Researcher: The target is the General stress protein FMN-binding split barrel domain-containing protein from Holdemania massiliensis.

Target sequence: MKVLEDKKWIQGKWIKNQECSDLELRKRMDVFTDLLQRKKTMVCSYPSPTGMIISKAVYINFVENGKEIWINTDENAEFCQYLKSNKQVTGIIFDEESVCGVMLQGQAEFEQREAYIRKSWRSELNDWYPEGMFGGDFKVIHFTIQQIKVFFDSRETYIEL

Starting antibody Fv: VH: EVQLQQSGAELVKPGSSVKISCKTSGDDFTVDYMNWVKQSHGKSLEWIGNINPSLGYTRYNQKFKGKATLTVDKSSSTAYIQLNSLTSEDSAVYYCARNPRIDSIFYFFVMGYWGQGTTLTVSS VL: DIVMTQSPASLSASVGDTVTITCRASEFISNELTWYQQKQGGSPQLLVYAADNLADAVPSRFSGSGSGTQFSLKINRLQPEDFGTYYCQHYEQNNLAFGGGTKLEIK

Modeller: All structures and effects on binding here are computed, not measured.

Researcher: Numbering each chain sequentially, with H: for heavy, L: for light and no prefix for target residues, what does L:Q93M in CDR-L3 do?

Modeller: L:Gln93 hydrogen-bonds to the Leu36 backbone and packs against Gln37. With methionine, predicted binding is unchanged. The new side chain only grazes Gln37, so the hydrogen bond seems dispensable. The starting design remains the parent sequence, against which each variant is compared.

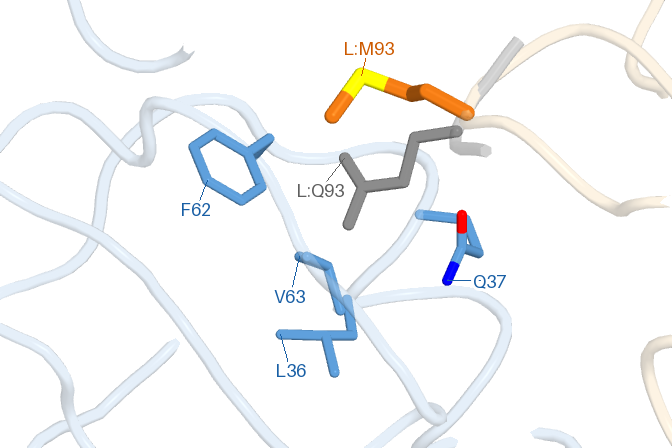
L:Q93M near Leu36, Gln37, Phe62 and Val63, with the old side chain gray, the new one orange and target residues blue. Here and below, any dashes link polar atoms that lie close in one sampled model; the discussion ignores those that don't recur across predictions.

Researcher: What about H:D32T in CDR-H1?

Modeller: H:Asp32 forms a salt bridge with Arg26 and a backbone hydrogen bond to Asp30, whose like charge lies close by. The substitution is predicted to be deleterious and is dropped. Threonine makes neither bond and hardly reaches Asp30. Its branched side chain may disturb the backbone's approach.

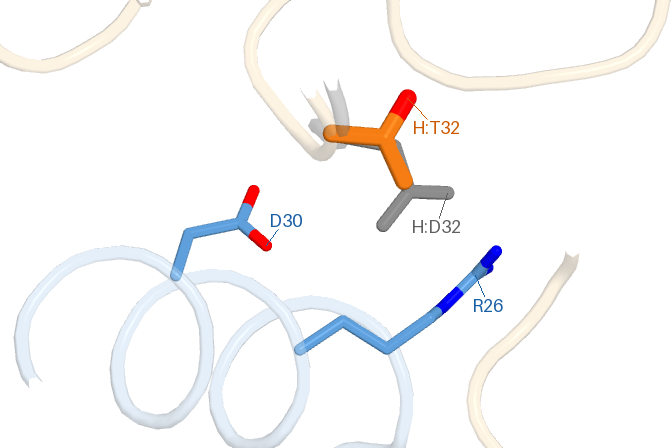
H:D32T with Arg26 and Asp30.

Researcher: L:Y91F removes a hydroxyl in CDR-L3. Does that matter?

Modeller: L:Tyr91 has no stable contact with the target. Predicted binding is improved, and this variant becomes the parent sequence. Phenylalanine only brushes Gln37, but H:Arg101 gains a salt bridge with Asp22 and H:Ile105 packs against Met1, while L:Gln93 loses its packing on Gln37. The benefit may be indirect, through a shift in the neighbouring loops.

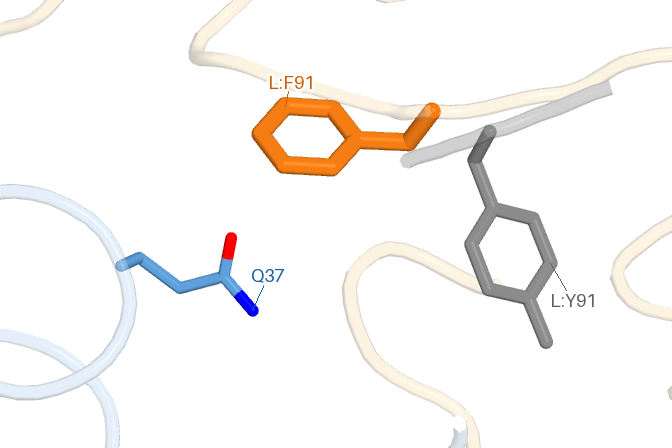
L:Y91F with Gln37.

Researcher: And H:V31E, in CDR-H1?

Modeller: H:Val31 rests on Leu23, Arg26 and Lys27. Glutamate is predicted to diminish binding, so valine stays. The new residue touches only Arg26, forming a salt bridge, while H:Asp27 loses its own bridge to Arg26 and H:Asp32 loses its backbone bond to Asp30. Another acid in this acidic loop probably just competes for the same arginine.

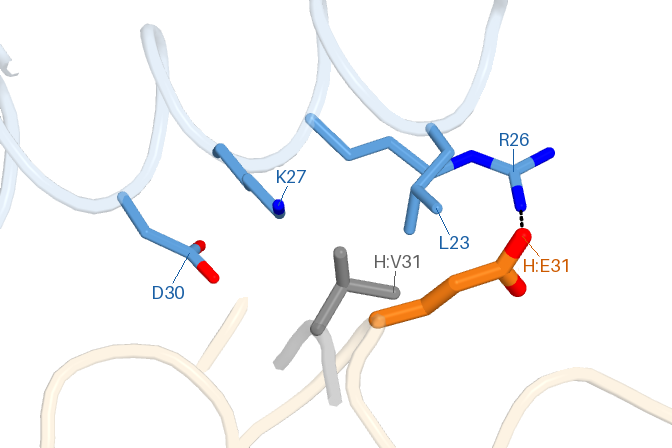
H:V31E with Leu23, Arg26, Lys27 and Asp30.

Researcher: How does L:S30R in CDR-L1 fare?

Modeller: L:Ser30 hydrogen-bonds to Glu64 and Tyr116 and sits against Glu64. Predicted binding is sharply reduced, and serine is kept. The variant has no reliable modelled pose, so its contacts are unknown. Arginine could in principle pair with Glu64, but it may be too large for this spot.

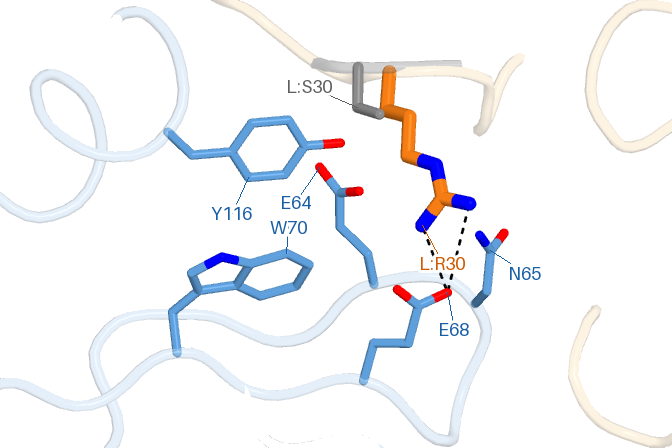
L:S30R with Glu64, Asn65, Glu68, Trp70 and Tyr116.

Researcher: What happens with H:D32G?

Modeller: H:Asp32 still has its Arg26 salt bridge and backbone bond to Asp30. Glycine is predicted to be neutral and is not adopted. It gives up the bridge and the charge repulsion but keeps the backbone bond, while H:Ile105 leaves Met1. Set beside threonine, this suggests that the backbone bond matters more than the charge.

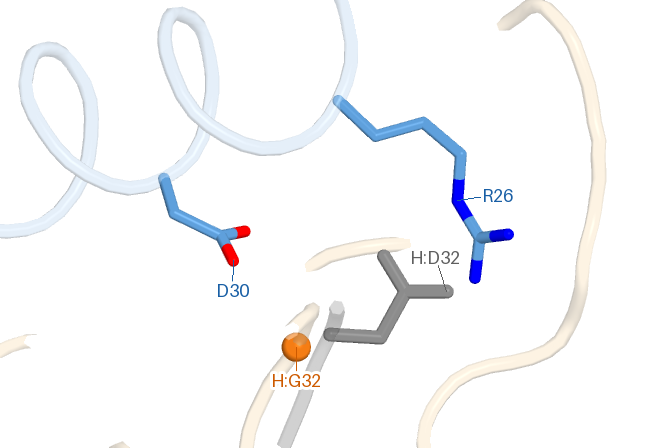
H:D32G with Arg26 and Asp30.

Researcher: What of H:S104L in CDR-H3?

Modeller: H:Ser104 makes no lasting target contact. Leucine is predicted to boost binding and joins the parent sequence, though it makes none either. H:Tyr33 gains a hydrogen bond to Asp34, while H:Arg101 loses Asp22, H:Ile105 loses Phe32 and H:Phe106 loses Asn65. These contacts do not readily explain the gain; loop shape may be involved.

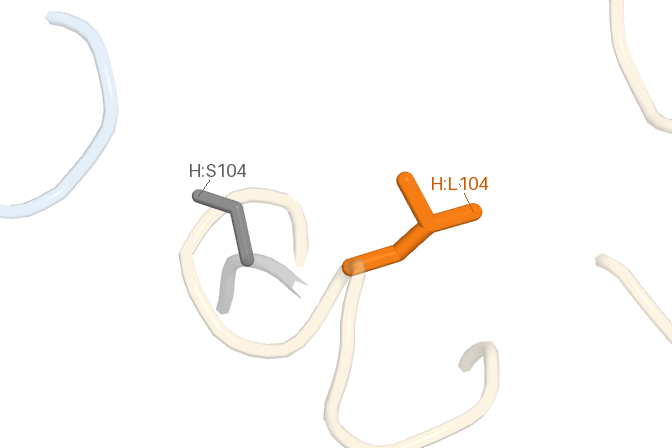
H:S104L, with the old binder superposed on the new pose and no target residue close enough to draw.

Researcher: How about H:S54L/R101L/I102F together?

Modeller: H:Ser54 in CDR-H2 just skims Lys27, and H:Arg101 and H:Ile102 in CDR-H3 have no persistent contacts. The combination is predicted to be beneficial, and all three are carried forward. H:Leu54 packs against Lys27 and Phe152, H:Leu101 against Arg26, and H:Phe102 against Met1, Asp22, Leu25 and Arg26. H:Phe106 gains a backbone bond to Gly66, which H:Phe108 now touches too. The H:Asp32 salt bridge goes, as does some packing by H:Val31 and H:Leu55.

Covering more nonpolar surface, including the carbon stems of lysine and arginine, probably outweighs those losses, but no single substitution can be credited.

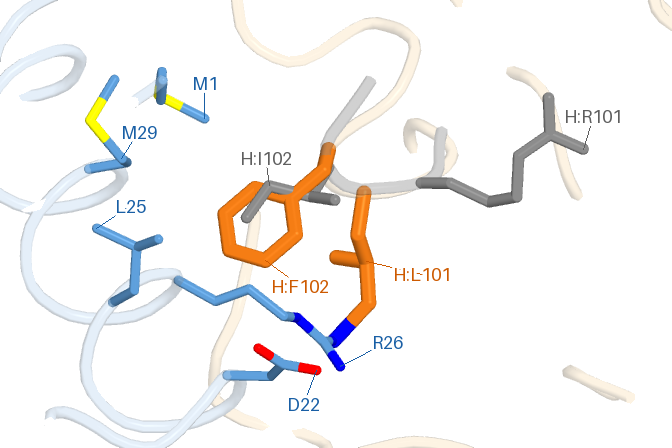
H:R101L/I102F with Met1, Asp22, Leu25, Arg26 and Met29.

Researcher: And H:L54H/L101R/F102I, which puts histidine at H:54 and restores the other two?

Modeller: This replaces the residues covering Lys27, Phe152 and the patch around Arg26. Predicted binding is reduced, so the parent sequence stands. H:His54 touches Lys27 and hydrogen-bonds to Asp30 but misses Phe152. H:Arg101 finds no stable partner, and H:Ile102 reaches only Met1 and Arg26. The H:Asp32 salt bridge and some H:Val31 packing return, apparently too little to replace the hydrophobic cover.

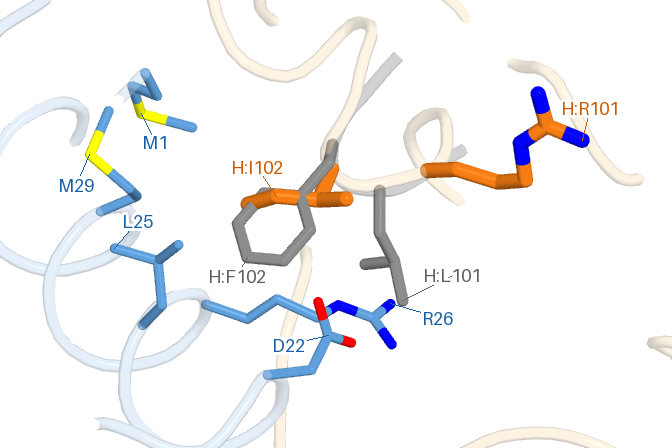
H:L101R/F102I with Met1, Asp22, Leu25, Arg26 and Met29.

Researcher: What does H:L101F do alone?

Modeller: H:Leu101 lies against Arg26. The swap leaves predicted binding unchanged, and leucine stays. Phenylalanine has no steady contact and H:Tyr33 loses packing on Asp34, while H:Val31, H:Leu54 and H:Leu55 pick up contacts along the same target helix. The leucine's own contact therefore looks replaceable.

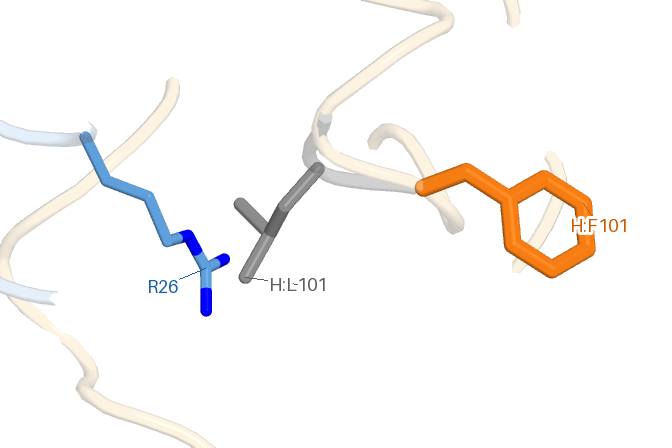
H:L101F with Arg26.

Researcher: How about adding a hydroxyl with H:F106Y?

Modeller: H:Phe106 packs against Met1, Met29, Gly66, Lys67 and Leu161 and bonds backbone to backbone with Gly66. Tyrosine is predicted to be neutral and is not retained. It preserves all those contacts, so the ring seems to do the packing while the hydroxyl adds nothing evident.

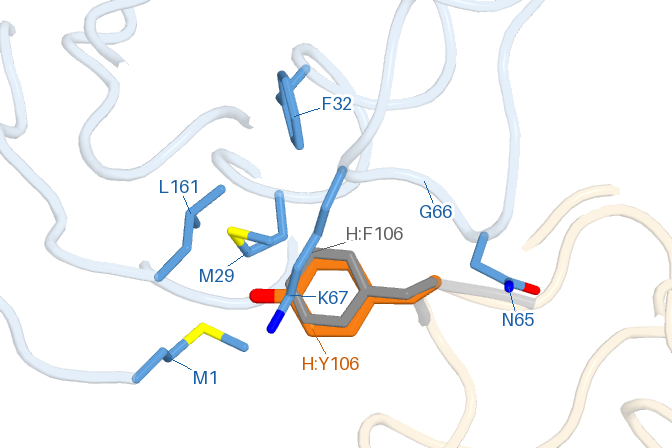
H:F106Y with Met1, Met29, Phe32, Asn65, Gly66, Lys67 and Leu161.

Researcher: What is the effect of H:Y57N/L:F28Y/L:N31F, across both chains?

Modeller: H:Tyr57 in CDR-H2 leans on Arg38 and hydrogen-bonds to Asp95 and Ser98. In CDR-L1, L:Phe28 packs against Ala115, Tyr116 and Lys119, with a backbone bond to Lys119, and L:Asn31 hydrogen-bonds to Asn65. Together the substitutions are predicted to diminish binding, and none is kept.

H:Asn57 still touches Arg38 but bonds to Asp34 in place of Asp95 and Ser98. L:Tyr28 loses only the Lys119 packing, L:Phe31 has no stable contact, and H:Phe109 leaves Gln37. Lost polar bonds and packing may both contribute, but the effects cannot be separated.

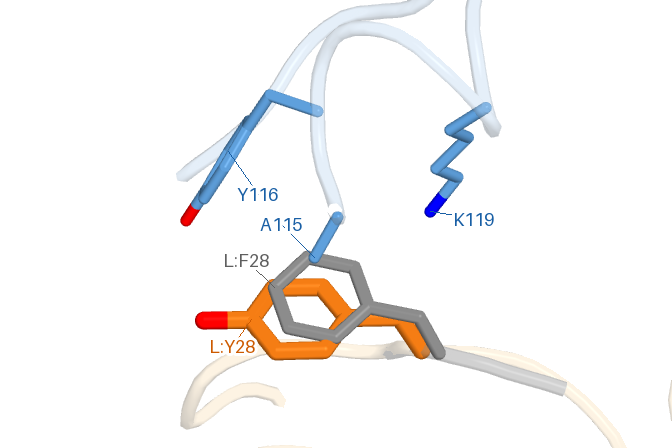
L:F28Y with Ala115, Tyr116 and Lys119.

Researcher: What about H:D27L in CDR-H1?

Modeller: H:Asp27 forms a salt bridge with Arg26. Predicted binding is about the same with leucine, and the parent sequence is retained. Leucine makes no lasting contact, and H:Tyr33 loses packing on Asp34. The bridge appears to be worth little, as is common where water competes for charges.

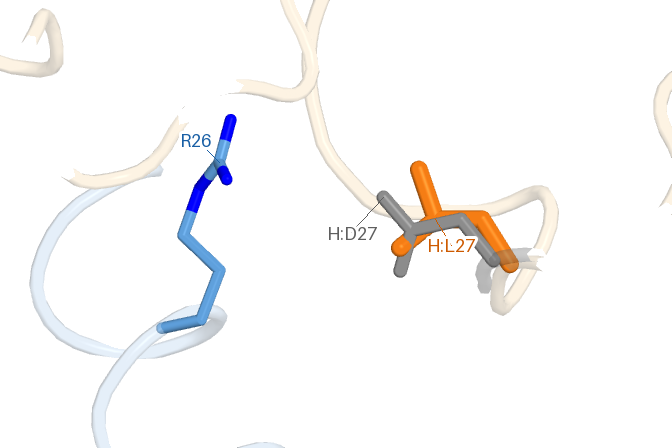
H:D27L with Arg26.

Researcher: And H:Y33H, in the same loop?

Modeller: H:Tyr33 both hydrogen-bonds to Asp34 and packs against it. This substitution is predicted to be neutral, so tyrosine stays. Histidine keeps the bond without the packing, which suggests a smaller polar ring suffices. H:Tyr57 also loses its bonds to Asp95 and Ser98, so those may not be essential.

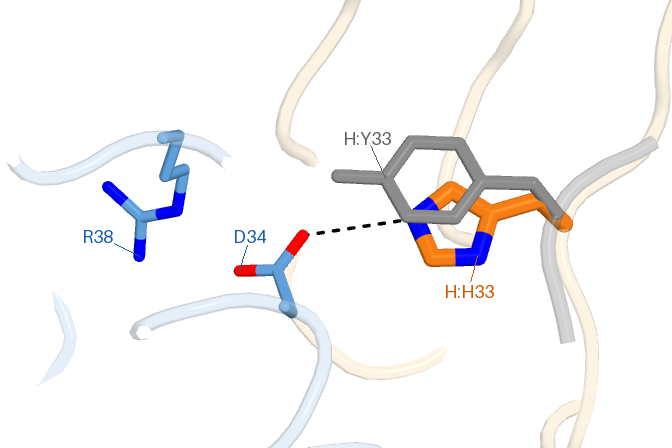
H:Y33H with Asp34 and Arg38.

Researcher: What does H:P53T/P100A/F108I do?

Modeller: Neither H:Pro53 in CDR-H2 nor H:Pro100 in CDR-H3 steadily touches the target, while H:Phe108 covers Thr33, Gln37, Val63 and Gly66. Predicted binding is unchanged, and the variant is set aside. Threonine and alanine make no stable contacts, and isoleucine keeps only Gln37. H:Tyr33 and H:Phe109 lose packing and H:Arg98 nears the like-charged Arg26. Meanwhile H:Leu54 and H:Leu55 gain packing and H:Asp32's repulsion with Asp30 eases, so gains may offset losses.

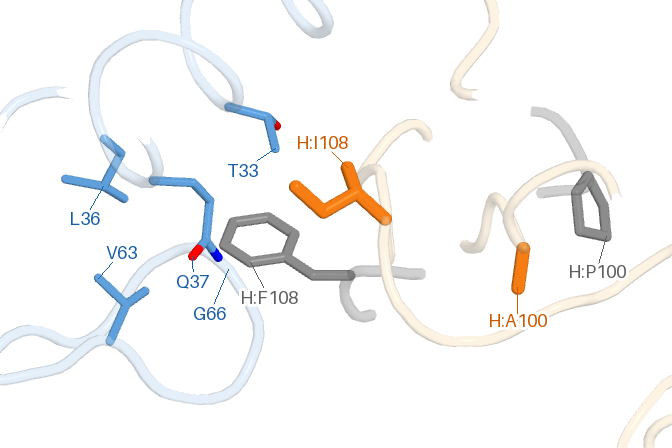
H:P100A/F108I with Thr33, Leu36, Gln37, Val63 and Gly66.

Researcher: Which design is best overall?

Modeller: The one carrying L:Y91F and H:S54L/R101L/I102F/S104L. Its predicted binding is greatly improved over the start, and its modelled interface is confident.

Final sequence: VH: EVQLQQSGAELVKPGSSVKISCKTSGDDFTVDYMNWVKQSHGKSLEWIGNINPLLGYTRYNQKFKGKATLTVDKSSSTAYIQLNSLTSEDSAVYYCARNPLFDLIFYFFVMGYWGQGTTLTVSS VL: DIVMTQSPASLSASVGDTVTITCRASEFISNELTWYQQKQGGSPQLLVYAADNLADAVPSRFSGSGSGTQFSLKINRLQPEDFGTYYCQHFEQNNLAFGGGTKLEIK

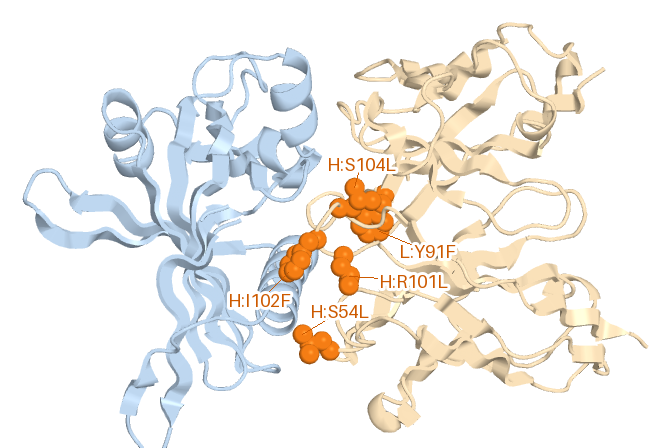
The final complex, with the target pale blue, the binder pale orange and side chains that differ from the start as orange spheres.

Researcher: So what does this target want from a binder?

Modeller: The predictions favor hydrophobic cover along the helix from Asp22 to Arg38 and beside it. H:Leu54 and H:Leu55 reach Phe152, H:Phe102 covers Met1, Leu25 and Arg26, H:Ile105 meets Met29, and an aromatic ring at H:106 lies between Met1, Met29 and Leu161. H:Phe108 and H:Phe109 meet Gln37, and L:Phe28 covers Ala115 and Tyr116, though their individual worth is unresolved. L:Phe91 and H:Leu104 are favored despite little or no direct contact.

Among polar features, the predictions favor a small hydrogen-bonding residue at L:30 facing Glu64 and Tyr116, and an undisturbed backbone bond from H:32 to Asp30. Tyrosine or histidine at H:33 can pair with Asp34, while individual salt bridges to Arg26 look expendable. They argue against arginine at L:30, glutamate at H:31, threonine at H:32, and giving up the hydrophobic set at H:54, H:101 and H:102. Changing H:Tyr57, L:Phe28 and L:Asn31 together also calls for caution.